Tuning a nanobody against the ribosomal processing protease Prp

A tyrosine on a loop is the only aromatic residue in this site on Prp, a ribosomal processing cysteine protease from Clostridia. The rest of the site includes a helical face that mixes acidic and hydrophobic side chains, and strands bearing lysine, leucine and glutamate. Every structure and outcome here comes from a predictive model, and no binding was measured.

Target sequence: MIKISIKKNANGAYRGFRVFGHAGFDDYGRDIVCASVSVLVINTINSIEHFTKDSFDLVSDEDQGLIELNFKNNLISDKTTLLLDSLVLGLQGIEENYENEYIKLILEEV

Starting nanobody (VHH) sequence: QVQLQQSGGGLVQAGGSLRLSCAASGRTSSIFVTGWFRQAPGKEREFVGGIRWSSGYTTYADSVRGRFTISRDDAKATVYLQMNSLKPEDTAVYYCATSSYPSFRALGSDRAIWGQGTQVTVSS

This is the structural model for those sequences.
Amino acid sequence: MIKISIKKNANGAYRGFRVFGHAGFDDYGRDIVCASVSVLVINTINSIEHFTKDSFDLVSDEDQGLIELNFKNNLISDKTTLLLDSLVLGLQGIEENYENEYIKLILEEV
Amino acid sequence: QVQLQQSGGGLVQAGGSLRLSCAASGRTSSIFVTGWFRQAPGKEREFVGGIRWSSGYTTYADSVRGRFTISRDDAKATVYLQMNSLKPEDTAVYYCATSSYPSFRALGSDRAIWGQGTQVTVSS
Repeated sequence: MIKISIKKNANGAYRGFRVFGHAGFDDYGRDIVCASVSVLVINTINSIEHFTKDSFDLVSDEDQGLIELNFKNNLISDKTTLLLDSLVLGLQGIEENYENEYIKLILEEV
Repeated sequence: QVQLQQSGGGLVQAGGSLRLSCAASGRTSSIFVTGWFRQAPGKEREFVGGIRWSSGYTTYADSVRGRFTISRDDAKATVYLQMNSLKPEDTAVYYCATSSYPSFRALGSDRAIWGQGTQVTVSS
């Protein structure tokens, strides 16, 4: 199971996200879910770097299947907000198509 | 798990102003968008405007642009619809709706959560 935490402050603004876990090879759907999540997350991180000036800390650990991004500043650009709205929309689509057995999306207030 | 309580509304003369409130309770951290809709007798429900919680971005239907303003109280889970320069054709039941999806189009789905509705009547 892949657990994805989307971090938002009390006003609903994004603060970061955490992706944790790997899909095993116990089910035909797990490899597709893992690849789909990885592409969405990596593309979102790359897009923030390429298209915005927002600063963030990025932590990754391949053995744990961990990717964690935290914005350094309280204000983030409208471009980054749009990219994260797009990420959430895509992850919700994966969660709906494969049920909660492979992926769990959590909204966390920080 | 999100509940919406609407308040405001009533009777007002043409050219007047009115403010509607949509107070959310429960798991309000799950809210991504809030929108306002209205339904006049014998007509289909129509989108009036909306606000994204992530950015504060607002959008409006052409029929109300420049007259209506949507805002959110930063400290409360409450969205407001300020209606100015009201016209008789603004007469309708007004509804607020929320979604856990970051898209205004999701407000039109059966997954949206709706307030109870508030009558607005604009007399000529």

Numbering is sequential along each chain and follows no antibody scheme. The tyrosine is target Y14, and at the start it touches binder F32 in CDR1 and S54 in CDR2. CDR1 also makes backbone hydrogen bonds to target K8, while CDR3 lies along the helical face from target D85 to E96. Each step makes one or two substitutions in the running best, initially the starting nanobody, and is judged against it.

Step 1 combines S to I at position 29 in CDR1 with S to H at position 54 in CDR2, and the calculation disfavors the pair. Binder S29 makes a backbone hydrogen bond to target K8, and binder S54 rests against target Y14 while hydrogen bonding to D85. The variant cannot be placed reliably, so neither substitution can be singled out.

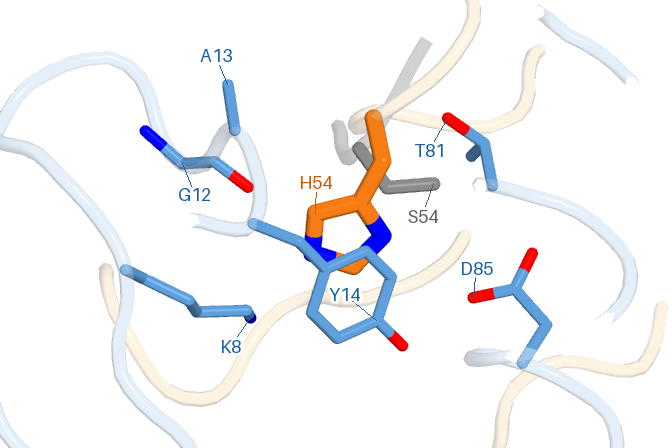
S to H at position 54, with the old side chain in gray, the new one in orange and target residues, including Y14 and D85, in blue. In every panel, a dashed line is a polar contact in that particular model; only those that persist from model to model count as bonds in the text.

Step 2, S to D at position 100 in CDR3, is predicted to diminish binding. The serine hydrogen bonds to target Q92 through its backbone, and the variant yields no dependable complex. An added negative charge may be unwelcome near an acidic helical face.

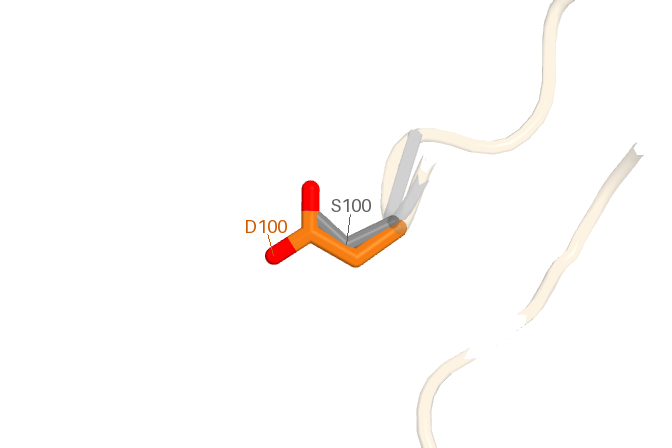
S to D at position 100, overlaid on the earlier pose, with no target residue near enough to draw.

Step 3 makes the neighboring substitution, Y to D at position 101, which the calculation disfavors. The tyrosine lies against target Q92 and E96 and hydrogen bonds to the latter. The variant's placement is uncertain, but trading that ring for a carboxylate would plausibly repel E96.

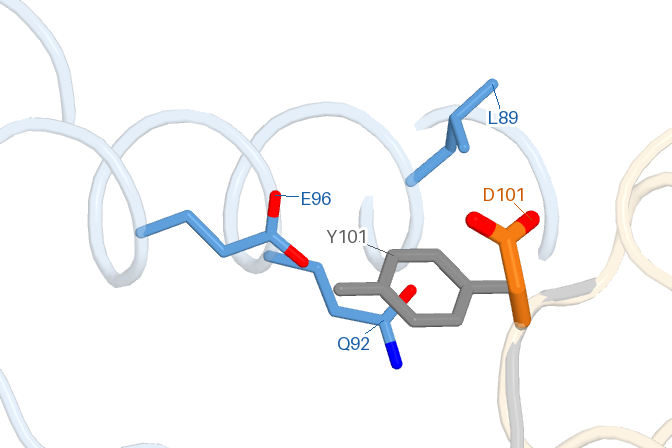
Y to D at position 101, overlaid on the earlier pose beside target L89, Q92 and E96.

Step 4 pairs S to I at position 29 with S to D at position 30, and is predicted to boost binding greatly. Binder I29 keeps the backbone hydrogen bond to target K8 and adds packing against L107, E108 and E109, although binder F32 loses contact with K8. Position 30 only grazes target L107 before and after. The contacts therefore point to isoleucine, which can cover a leucine and the carbon stems of glutamates, but this step alone cannot divide the credit. Both substitutions enter the running best.

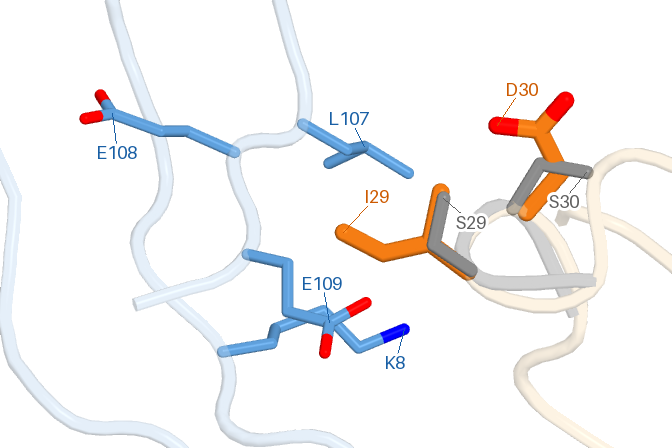
S to I at position 29 and S to D at position 30, with target K8, L107, E108 and E109.

Step 5, P to L at position 102 in CDR3, is disfavored by the calculation and is dropped. Proline touches target D85, V88 and L89, whereas leucine gives up L89 and gains a backbone hydrogen bond to Q92. Elsewhere, binder I29 and F32 gain contact with target K8, but framework R72 lets go of target N11 and binder Y101 loses its hydrogen bond to target E96. Leucine's shape may fit this hydrophobic patch poorly.

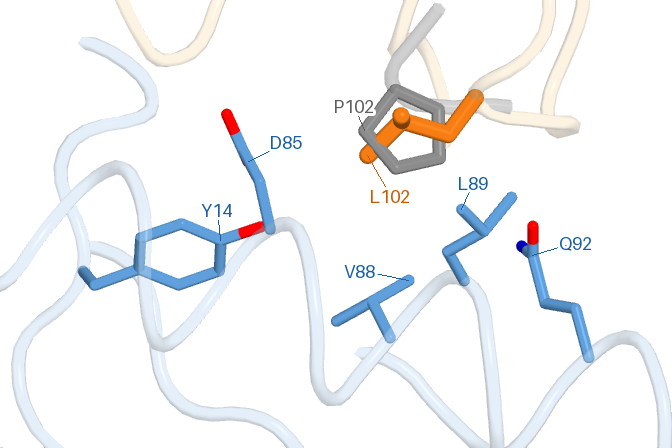
P to L at position 102, with target D85, V88, L89 and Q92.

Step 6 tries S to D at position 100 on the current running best, and predicted binding falls sharply. The serine's backbone bond to target Q92 gives way to an unreliable pose, so the changes in CDR1 do not make aspartate acceptable here.

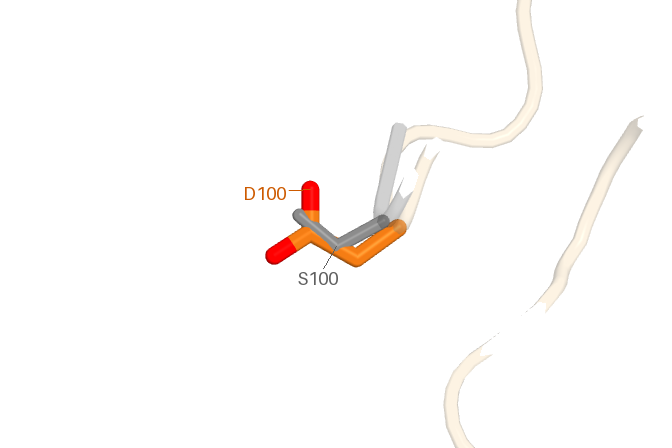
S to D at position 100, with no target residue within drawing distance.

Step 7 joins D to V at position 30 with S to N at position 54, a pair strongly disfavored by the calculation. Binder V30 now rests on target L107, but I29 loses that same contact, I31 loses its backbone bond to target K8, and R72 stops packing against target N11. Binder N54 still hydrogen bonds to target D85 but shifts from Y14 to T81. Either substitution could be displacing contacts more useful than those it adds.

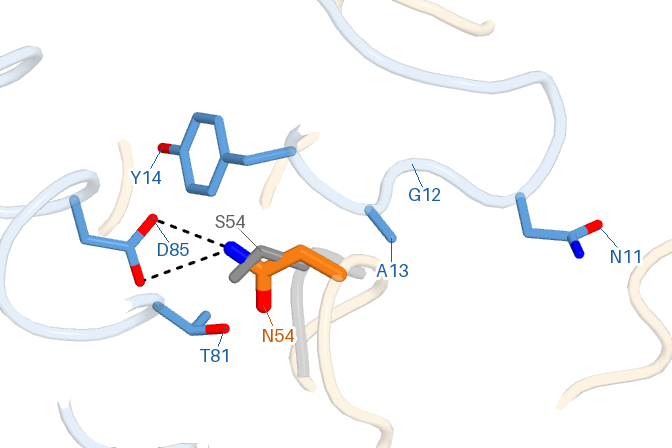
S to N at position 54, with target Y14, T81 and D85.

Step 8 brings D to T at position 30 together with F to Y at position 32, and is predicted to diminish binding greatly. Binder D30 hardly reaches the target, while F32 nestles among target Y14, V88 and L107. Burying a hydroxyl there could be costly, though with two substitutions and no trustworthy pose this remains a guess.

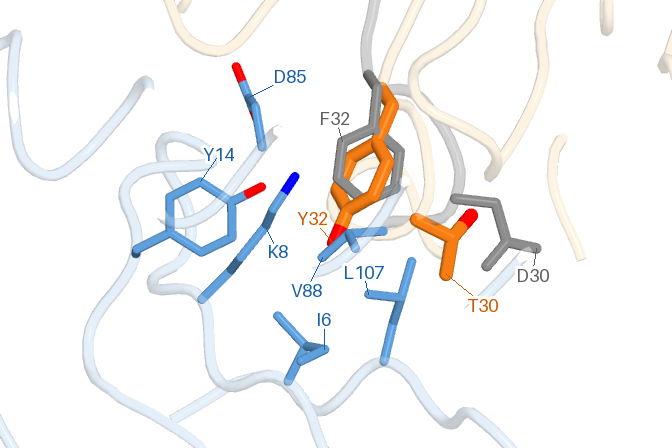
F to Y at position 32 and D to T at position 30, with target K8, Y14, V88 and L107.

Step 9 is the reversion I to S at position 29, and the calculation strongly disfavors it. The side chain that covers target L107, E108 and E109 is gone, and the model finds no convincing complex. Because binder D30 stays, this step isolates the isoleucine: aspartate alone cannot sustain the gain of step 4.

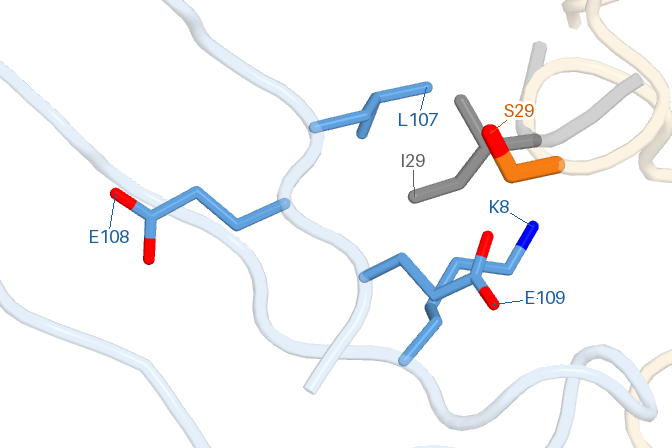
I to S at position 29, with target K8, L107, E108 and E109.

Step 10 revisits Y to D at position 101, with a large predicted loss of binding. No reliable arrangement replaces the ring's contacts with target Q92 and E96. As in step 3, charge repulsion and lost packing are reasonable explanations.

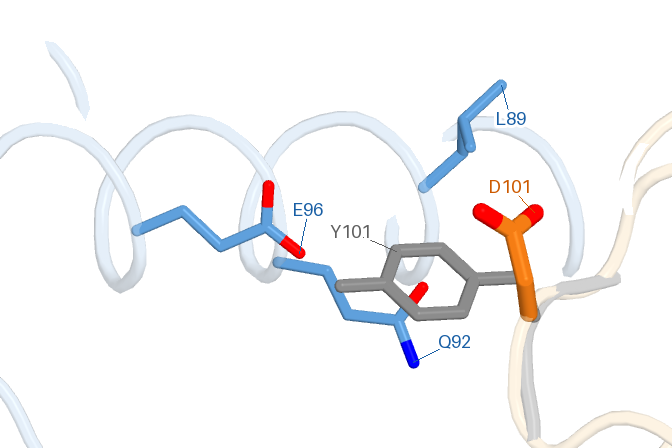
Y to D at position 101, superimposed on the earlier pose with target L89, Q92 and E96.

Step 11, I to L at position 29, leaves predicted binding about the same. Leucine preserves the backbone bond to target K8 and the packing along L107, E108 and E109, and also leans on K8. The position seems to need hydrophobic bulk more than one exact shape. The running best keeps isoleucine.

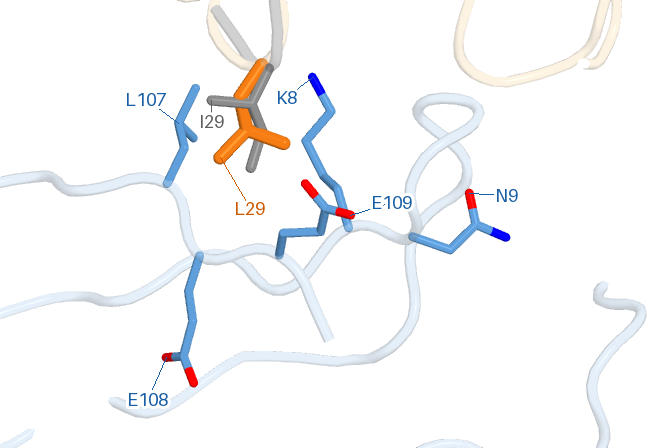
I to L at position 29, with target K8, L107, E108 and E109.

Step 12, S to T at position 54, is favored by the calculation and is carried forward. Like serine, threonine touches target Y14 and hydrogen bonds to D85. Elsewhere, binder I29 gains packing against target K8, and R72 loses packing against target N11. These contacts do not clearly explain the gain, though the extra methyl group may steady the hydroxyl.

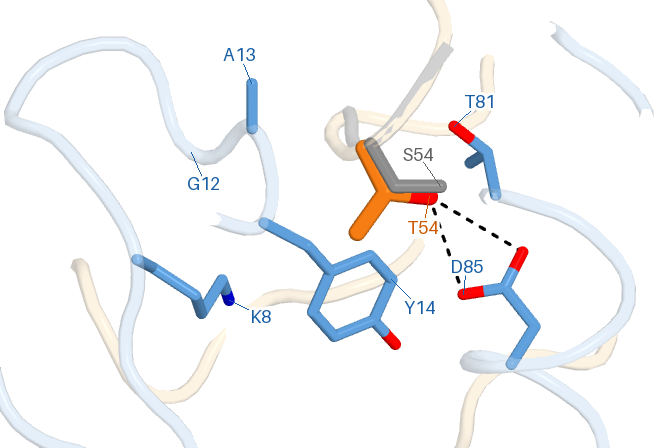
S to T at position 54, with target Y14, T81 and D85.

Step 13, P to I at position 102, is predicted to boost binding and joins the running best. Isoleucine retains target D85, V88 and L89 and adds the backbone hydrogen bond to Q92. Leucine makes that bond too but loses L89, suggesting that branching close to the backbone fits better. Binder F32 regains target K8, while Y101 loses both its packing and its hydrogen bond with target E96, so those contacts appear dispensable.

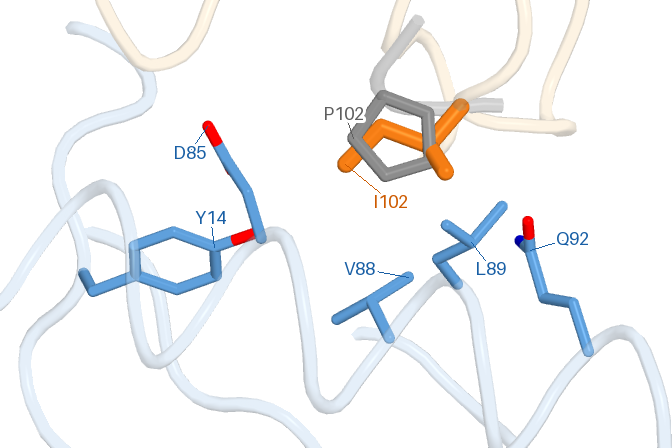
P to I at position 102, with target D85, V88, L89 and Q92.

Step 14 combines I to L at position 102 with R to E at position 111, both in CDR3, and is heavily disfavored by the calculation. Binder R111 forms a salt bridge with target E96, which glutamate would be expected to repel, and leucine may again fit poorly beside target L89. The variant has no dependable pose, and both substitutions may contribute.

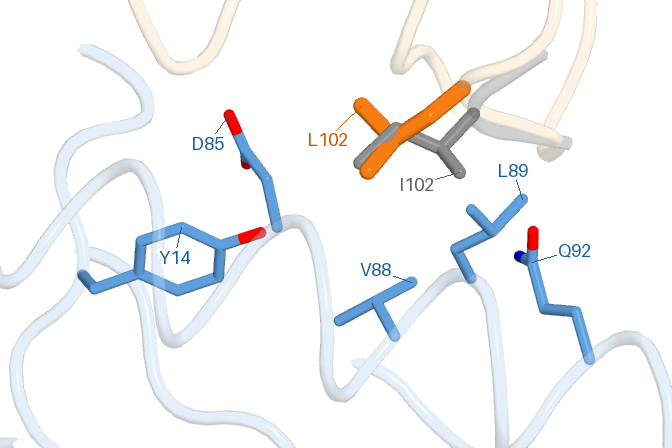
I to L at position 102, overlaid on the earlier pose with target D85, V88, L89 and Q92.

Step 15 couples T to K at position 54 with I to L at position 102, and predicted binding drops steeply. Lysine might seem a natural partner for target D85, but it is much longer than the threonine tucked against Y14. The model cannot place the variant with confidence, so lysine's effect cannot be separated from the loss of isoleucine on the helical face.

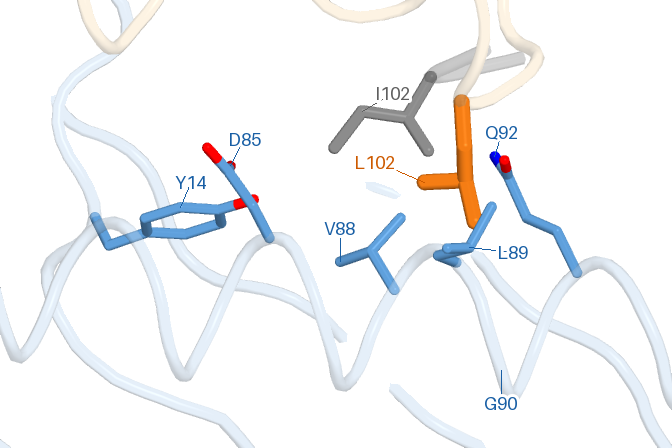
I to L at position 102, superimposed on the earlier pose with target Y14, D85, V88, L89 and Q92.

Step 16 makes I to E at position 29 and Y to K at position 101, which together are strongly disfavored by the calculation. Binder E29 keeps the backbone bond to target K8 and touches E108 and E109, but brings its negative charge close to E109. Binder K101 merely brushes target Q92 and E95, where tyrosine rests against Q92, and the salt bridge from binder R111 to target E96 disappears. Repulsion and lost contacts probably both matter.

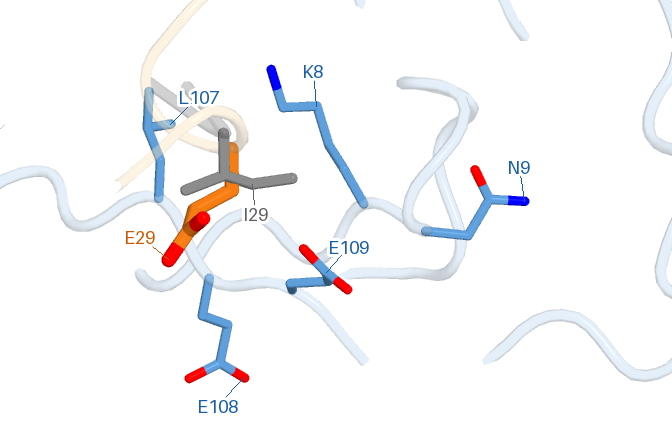
I to E at position 29, with target K8, L107, E108 and E109.

The overall best is the design from step 13, carrying S to I at position 29, S to D at position 30, S to T at position 54 and P to I at position 102. The calculation favors it over the start by a wide margin and models its interface with confidence.

Final sequence: QVQLQQSGGGLVQAGGSLRLSCAASGRTIDIFVTGWFRQAPGKEREFVGGIRWTSGYTTYADSVRGRFTISRDDAKATVYLQMNSLKPEDTAVYYCATSSYISFRALGSDRAIWGQGTQVTVSS

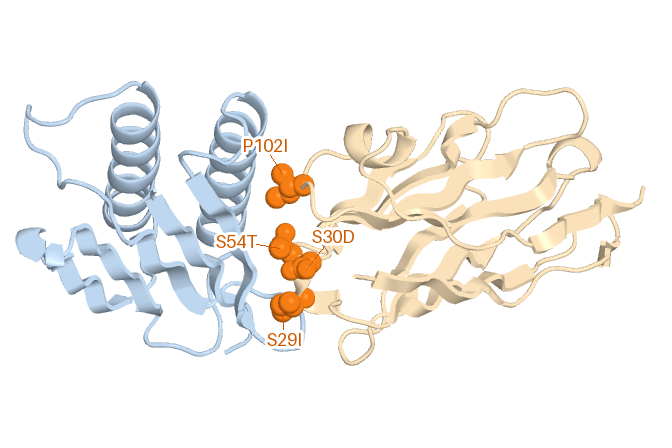
The final complex, with the target in pale blue, the binder in pale orange and side chains that differ from the start as orange spheres.

Against this target, the predictions favor well-fitted hydrophobic side chains alongside backbone hydrogen bonds to target K8 and Q92. Binder position 29 does best with isoleucine or leucine against the target strands. Position 54 favors a small hydroxyl side chain between target Y14 and D85, with threonine ahead of serine. Position 102 favors isoleucine over proline, and proline over leucine, on target V88 and L89. The modelled interface also retains binder F32 against target Y14, V88 and L107, binder S100 and Y101 at target Q92, and binder R111 paired with target E96. Binder R27 and R72 hydrogen bond to the target backbone at L107 and N11, respectively, while binder D30 has no demonstrated benefit of its own.

The predictions argue against serine at position 29 and aspartate at position 100 or 101. They also caution against glutamate at 29 or 111, valine or threonine at 30, tyrosine at 32, histidine, asparagine or lysine at 54, and lysine at 101, although each of these is seen only alongside a second substitution.